The target is the sulfur relay protein TusB from the Asgard group, possibly a single domain of it: MSHSRVVVDMMKYLIWLSSDCRDLTEIVGALKKGGHEVGILLVQDGTYLADKGCSESKKLKEFGTKLYASKHHVEERGIGNRLTTVVELVDVGKVVDVIMEEYDKVISL

The starting binder is a nanobody, numbered sequentially along its chain: QVQLQESGGGLVAAGGSLRLSCAASGNNVRFYLMGWYRQAPGKERELVASITSKGKIKYADSVKGRFTISRDNAKNTVYLAMASLKPEDTAVYYCAALTAEYDEETGEYPDFTLYWGQGTQVTVSS

Computed backbone of the complex, before any changes:
Amino acid sequence: MSHSRVVVDMMKYLIWLSSDCRDLTEIVGALKKGGHEVGILLVQDGTYLADKGCSESKKLKEFGTKLYASKHHVEERGIGNRLTTVVELVDVGKVVDVIMEEYDKVISL
Amino acid sequence: QVQLQESGGGLVAAGGSLRLSCAASGNNVRFYLMGWYRQAPGKERELVASITSKGKIKYADSVKGRFTISRDNAKNTVYLAMASLKPEDTAVYYCAALTAEYDEETGEYPDFTLYWGQGTQVTVSS
Repeated sequence: MSHSRVVVDMMKYLIWLSSDCRDLTEIVGALKKGGHEVGILLVQDGTYLADKGCSESKKLKEFGTKLYASKHHVEERGIGNRLTTVVELVDVGKVVDVIMEEYDKVISL
Repeated sequence: QVQLQESGGGLVAAGGSLRLSCAASGNNVRFYLMGWYRQAPGKERELVASITSKGKIKYADSVKGRFTISRDNAKNTVYLAMASLKPEDTAVYYCAALTAEYDEETGEYPDFTLYWGQGTQVTVSS
């Protein structure tokens, strides 16, 4: 019925973060303002964004987005007891499912 | 470490066909998910097609029915057969692989990474 103006208004974006303690406010804000759903997957040094020692970690909780972190990279860095917010710890099998089933686009940072 | 090498891009007339290939290599790695993304000038990189090691496939809506992804696990190579090409398919096409590397301390493959190729240009003229 209604057509061109509502086509693909909402997409599901997964932010794949591998860089340390990065402020995601601008990109998360822009995607949400565009009507999109956002999830964040923290891998490698990106897991430090959820660590108490990262100045940006409190903002992560405030985004209200689905949060995942690599179980292996969290354990490797010894930060499992230092996480400032609830994240789902994932292995590679779960990451495949997330990319294939739950999100339309992946942004690597 | 993993290397991804794309090939098969080029210039083709609208309605034409191309076949992209991506050969993956790496020691002590498993390739869980391979696929193709594309990026047109001024746009974000978007999924085109992906395929798991078990053969599950996902396509972007914009390419369904025109593109076919396939995989040769023995060669760690993924292919994208592109048919009925349109000018809007013009982009740099990137191979991507979700991999996991062997960890000697655990004897398992827990350390996953998303790798990208250098990209191959596909240009569709009218």

All structures and effects on binding described here are estimates computed by a structure prediction model, not experimental measurements.

## Design 1: Y32V+L33E

In the binder's CDR1, Y32 rests against target V92, and L33 against I99 and M100. Owing to Y32V+L33E, the complex is predicted to weaken, and the starting binder remains the parent sequence, the best so far on which each design is built. The binder shifts, both new residues touch only M100, and binder L98 loses W16, V95 and V96. A carboxylate plausibly suits this nonpolar helix face poorly, although the two swaps cannot be separated.

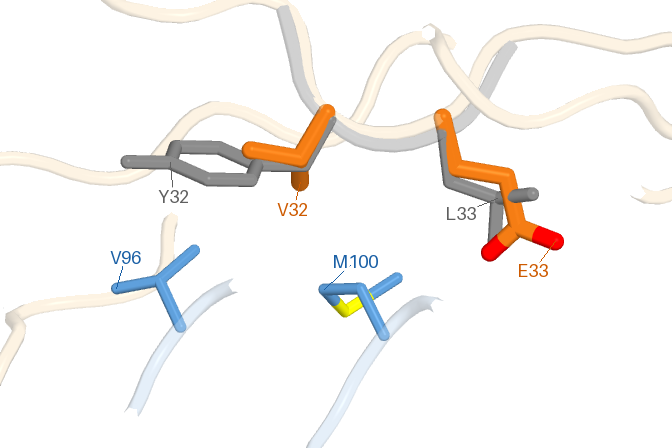
Y32V+L33E near target V96 and M100, with the old binder laid onto the new pose, old side chains gray, new ones orange and target residues blue. In every panel, a dashed line is a polar contact in that particular model; the description keeps to bonds found in a majority of the models.

## Design 2: L98I

L98, in CDR3, contacts target W16, V92, V95 and V96. Per the model, L98I probably boosts affinity, and it enters the parent sequence. I98 retains only W16, while binder K56 gains M100 and binder L33 loses I99. The β-branched side chain may help set the loop's shape, but the contacts alone do not explain the gain.

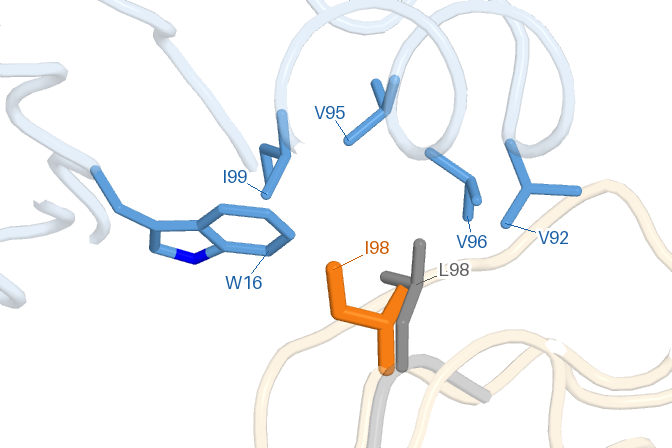
L98I with target W16, V92, V95, V96 and I99.

## Design 3: Y32L+S50H+Y109G

Binder Y32 lies against target V92, while S50 in CDR2 grazes M100 and Y109 in CDR3 grazes V92. The modeled complex suggests that Y32L+S50H+Y109G greatly loosens binding relative to the parent sequence. L32 keeps V92 and H50 meets M100, but G109 makes no lasting contact. Binder K58 also loses its hydrogen bond to the I99 backbone, and P110 leaves H72. Glycine may make CDR3 too flexible, though any of the swaps could contribute.

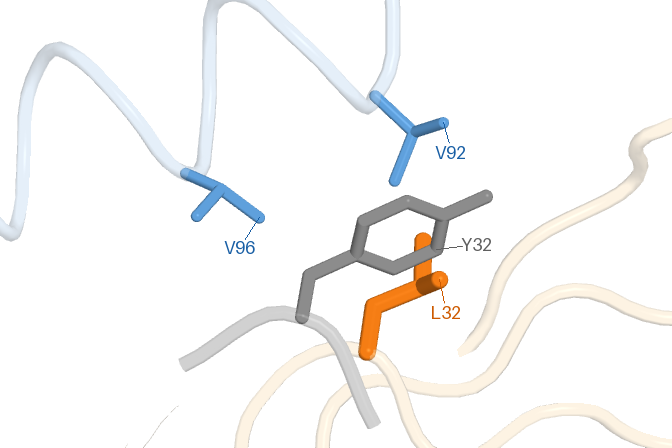
Y32L with target V92 and V96.

## Design 4: Y32N+S53D

Binder Y32 again starts against target V92, and S53 in CDR2 has no consistent partner. Y32N+S53D appears to improve predicted binding, and both swaps are carried forward. N32 still touches V92, and D53 stays clear of the target. An aromatic ring thus seems unnecessary at position 32, but the unchanged contacts reveal neither why the pair helps nor which swap matters.

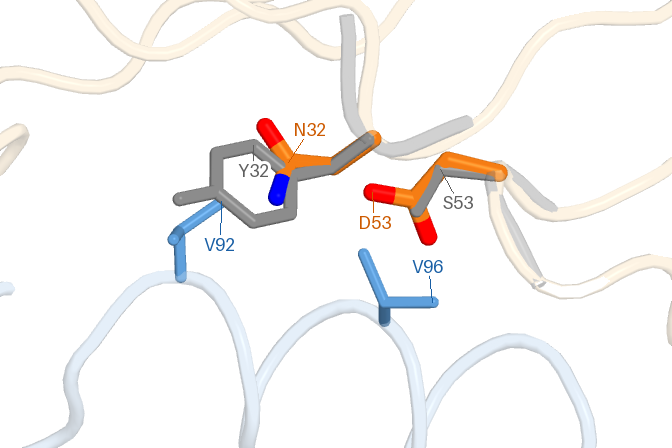
Y32N+S53D with target V92 and V96.

## Design 5: L33K+Y109H+L114A

Binder L33 covers target V96 and M100, Y109 brushes V92, and L114 in CDR3 leans on W16. Of the parent sequence and the L33K+Y109H+L114A variant, the better predicted binder is by far the parent. The model cannot place the variant reliably, so no new contacts can be read. A charge beside the nonpolar helix face and less cover for W16 are both plausible costs.

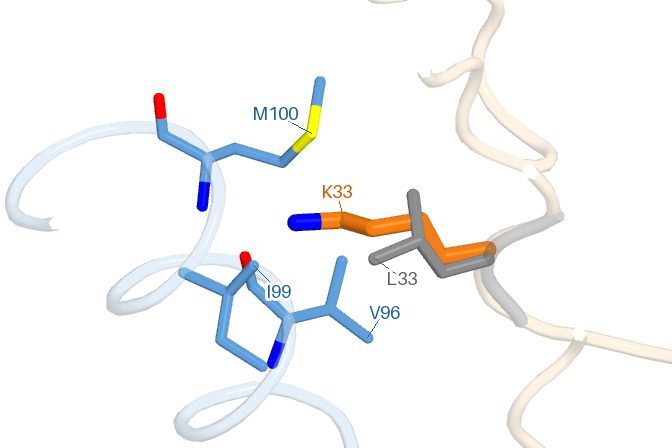
L33K near target V96, I99 and M100, with the variant laid onto the earlier design's pose.

## Design 6: D111M+F112L

In CDR3, D111 touches target H72 and hydrogen-bonds to H73, close to the like-charged E76. F112 nestles among W16, V43, S70, D91, V92 and V95. Owing to D111M+F112L, the modeled complex weakens sharply. M111 keeps H72 but loses the H73 bond, L112 reaches only W16, V92 and V95, and binder T113 loses its bond to Q44. Relief from repulsion by E76 apparently does not offset lost hydrogen bonds and a less completely filled pocket.

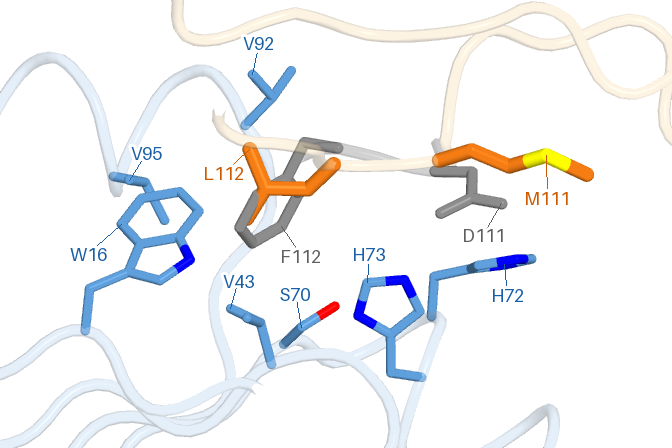
D111M+F112L with target W16, V43, S70, H72, H73, V92 and V95.

## Design 7: N32L+K56L+T113V

Binder N32 touches target V92, K56 in CDR2 lies along M100 and forms a salt bridge with E101, and T113 in CDR3 hydrogen-bonds to Q44. Per the model, N32L+K56L+T113V probably lowers affinity substantially. L32 adds V96, but L56 keeps only M100 and V113 disengages. Binder framework residue E44 also loses its links to Y13 and K105. The added nonpolar contact seems a poor exchange for these polar interactions.

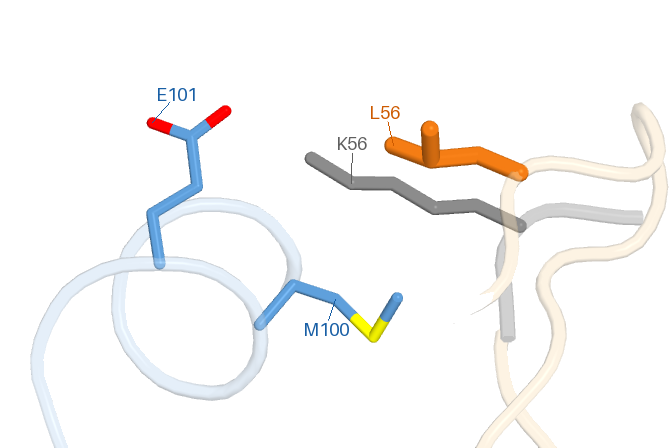
K56L with target M100 and E101.

## Design 8: T113N+L114F

Binder T113 hydrogen-bonds to target Q44, and L114 contacts W16. The modeled complex suggests that T113N+L114F leaves binding about the same, so the parent sequence stands. N113 bonds to Q44 and H73, while F114 spreads across W16, V43, Q44, H73 and V95 and makes a backbone hydrogen bond to Q44. The binder shifts, however, separating its E44 from Y13 and K105 and its L33 from V96. The gains and losses may roughly cancel.

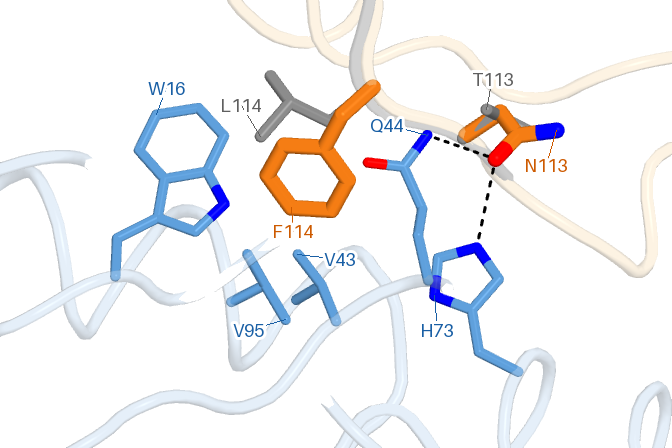
T113N+L114F with target W16, V43, Q44, H73 and V95, the old binder laid onto the new pose.

## Design 9: N32Y+D111Q+T113N

Binder N32 contacts target V92, D111 engages H72 and H73 near E76, and T113 bonds to Q44. N32Y+D111Q+T113N appears to impair predicted binding severely. Y32 and N113 preserve the V92 and Q44 contacts, whereas Q111 keeps H72 without bonding to H73. That loss echoes design 6 and suggests that even a neutral polar group replaces aspartate poorly, although undoing Y32N may also cost something.

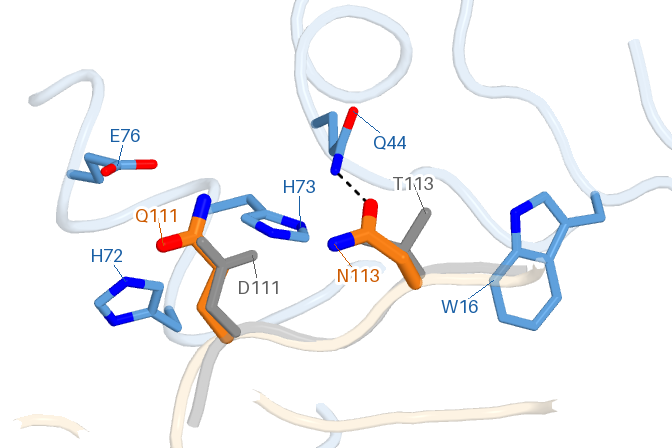
D111Q+T113N with target W16, Q44, H72, H73 and E76.

## Design 10: Y109I+L114R

Binder Y109 only skims target V92, while L114 sits against W16. Between the parent sequence and the Y109I+L114R variant, the parent is expected to bind much better. No dependable arrangement emerges for the variant. With design 5, this suggests that W16 prefers a sizable nonpolar partner at position 114, but both designs also replace Y109.

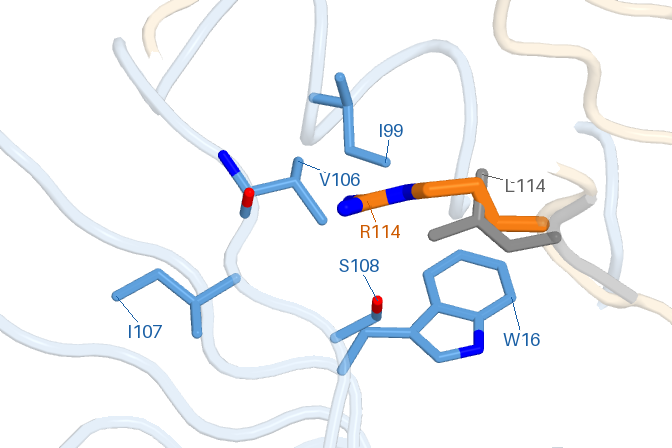
L114R near target W16, I99, V106, I107 and S108, with the variant laid onto the earlier design's pose.

## Design 11: S50I+Y109H+P110A

Binder S50 and Y109 lightly touch target M100 and V92, respectively, and P110 in CDR3 rests on H72. Owing to S50I+Y109H+P110A, the complex is predicted to weaken greatly. I50 meets M100, H109 brushes H72, and A110 makes a backbone hydrogen bond to H72, but binder T113 loses Q44. Every design replacing Y109 has fared badly, hinting that it supports the loop, though it is never changed alone.

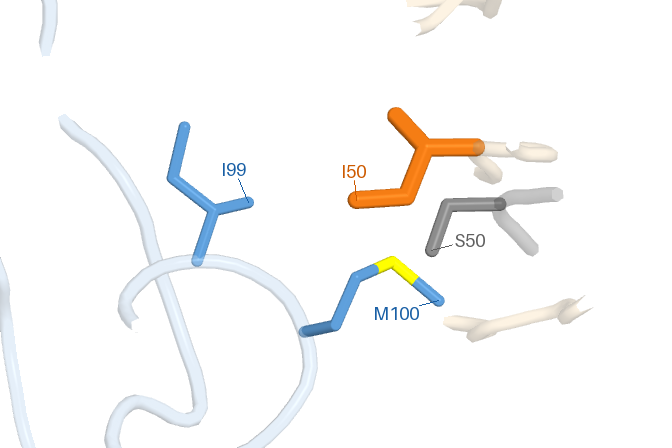
S50I with target I99 and M100.

## Design 12: K56R+P110Q+T113D

Binder K56 contacts target M100 and pairs with E101, P110 touches H72, and T113 bonds to Q44. Per the model, K56R+P110Q+T113D probably raises affinity, and all three swaps join the parent sequence. R56 keeps M100 and forms salt bridges with both D97 and E101, as its broad guanidinium group allows. Q110 retains H72, reaches D91 and V92, and hydrogen-bonds to the V92 backbone. D113 bonds to W16 while touching Q44, and binder D111 gains a bond to Q44. This richer polar network likely underlies the gain, which cannot be assigned to one swap.

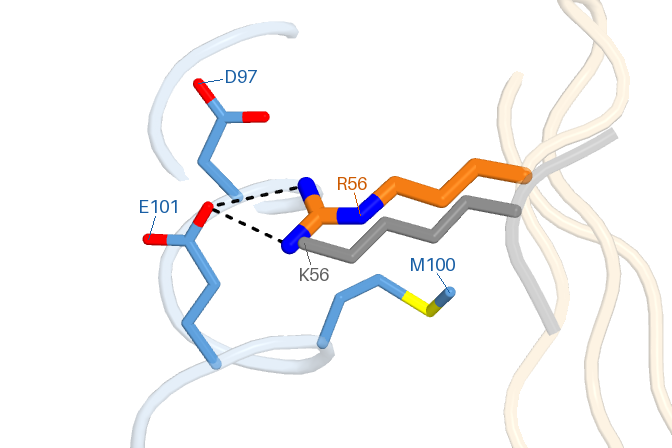
K56R with target D97, M100 and E101.

## Design 13: K58D+D111I

K58 in CDR2 touches target M100 and hydrogen-bonds to the backbone of I99, M100 and Y103. Binder D111 contacts H72 and bonds to Q44 and H73. The modeled complex suggests that K58D+D111I loosens binding considerably. D58 and I111 keep only their contacts with M100 and H72, respectively, and binder Q110 loses its bond to V92. Lysine probably serves backbone carbonyls at the end of the target helix, which aspartate cannot do, while isoleucine offers no side-chain hydrogen bonds.

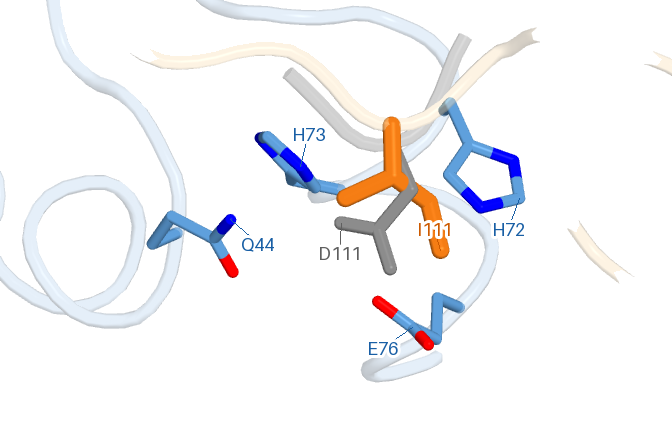
D111I with target Q44, H72, H73 and E76.

## Design 14: F112P

Binder F112 fills the space among target W16, V43, S70, V92 and V95 and makes a backbone hydrogen bond to Q44. F112P appears to impair predicted binding markedly. P112 touches S70, H73, V92 and V95 but loses W16, V43 and the Q44 bond, and the distant binder K58 releases I99 and Y103. This lone swap shows that the position matters in the model, probably because proline both underfills the pocket and constrains the backbone.

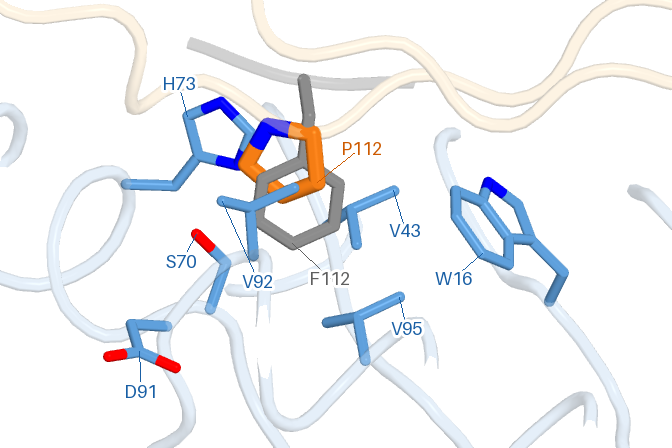
F112P with target W16, V43, S70, H73, D91, V92 and V95.

## Design 15: K58L+Q110I+F112V

Binder K58 bonds to the target backbone at I99, M100 and Y103, Q110 spans H72, D91 and V92, and F112 occupies the pocket beside W16. Of the parent sequence and the K58L+Q110I+F112V variant, the parent is predicted to be much the stronger binder. L58 keeps only M100, I110 only H72, and V112 only V92 and V95, while binder D113 loses W16 and Q44. Missing hydrogen bonds and a smaller pocket residue are the likely causes, consistent with designs 6, 13 and 14.

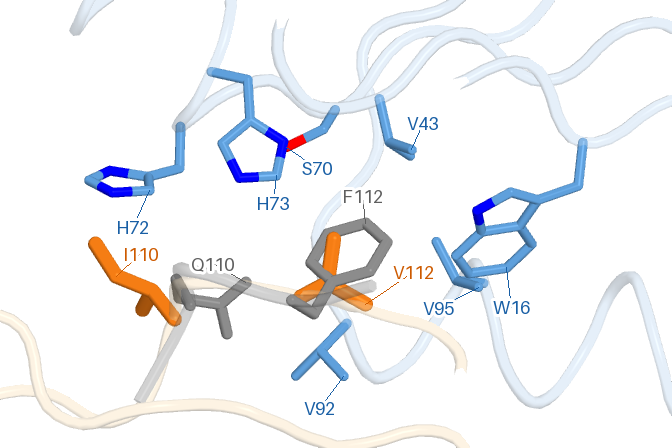
Q110I+F112V with target W16, V43, S70, H72, H73, V92 and V95.

## Design 16: S50W+I98L

Binder S50 makes glancing contact with target M100, and I98 touches W16. With S50W+I98L, the modeled complex holds about as well as before, and the parent sequence is retained. W50 covers I99 and M100, and L98 touches W16 and V92, while binder L33 trades V96 for I99 and D113 leaves Q44. Tryptophan may offset the reversal of design 2, but neither swap is tested alone on this parent.

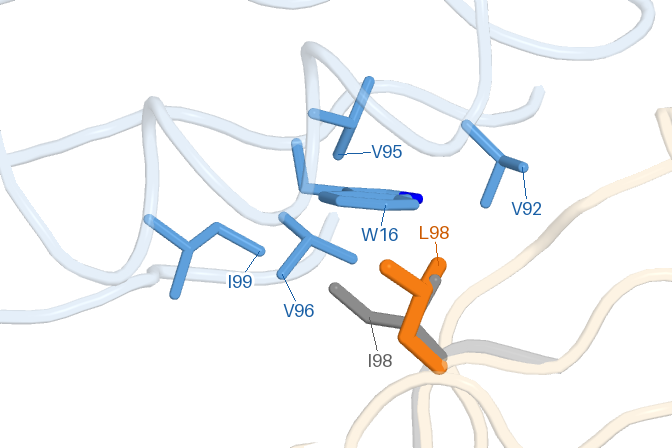
I98L with target W16, V92, V95, V96 and I99.

## What the predictions favor

The best sequence overall is design 12, which carries Y32N+S53D+K56R+L98I+P110Q+T113D and is predicted to bind far better than the starting nanobody, with a confidently modeled interface: QVQLQESGGGLVAAGGSLRLSCAASGNNVRFNLMGWYRQAPGKERELVASITDKGRIKYADSVKGRFTISRDNAKNTVYLAMASLKPEDTAVYYCAAITAEYDEETGEYQDFDLYWGQGTQVTVSS

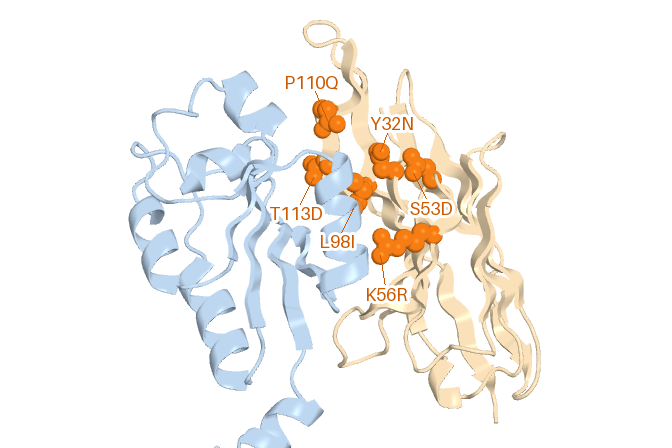
The final complex, with the target pale blue, the binder pale orange and the side chains that differ from the start as orange spheres.

The predictions favor a nonpolar core on target W16 and the helix face from V92 to M100. The clearest requirement is the large aromatic F112, whose pocket every smaller replacement fills less completely. Around it, the binder is best served by leucine at 33, isoleucine at 98, and leucine or perhaps phenylalanine at 114.

At the rim, the favored side chains are polar. Binder R56 pairs with target D97 and E101, K58 bonds to the backbone around M100, and framework E44 meets Y13 and K105. In CDR3, Q110, D111 and D113 hydrogen-bond to the V92 backbone, H73, Q44 and W16, with aspartate preferred at 111 despite the nearby E76. The small, polar N32 suffices beside V92.

The changes to avoid are shrinking F112, placing a charge at 33 or 114, replacing Y109, and trading the rim's hydrogen bonds and salt bridges for nonpolar contact. Apart from the first, these cautions rest on combined swaps, so they apply more firmly to the overall pattern than to any single residue.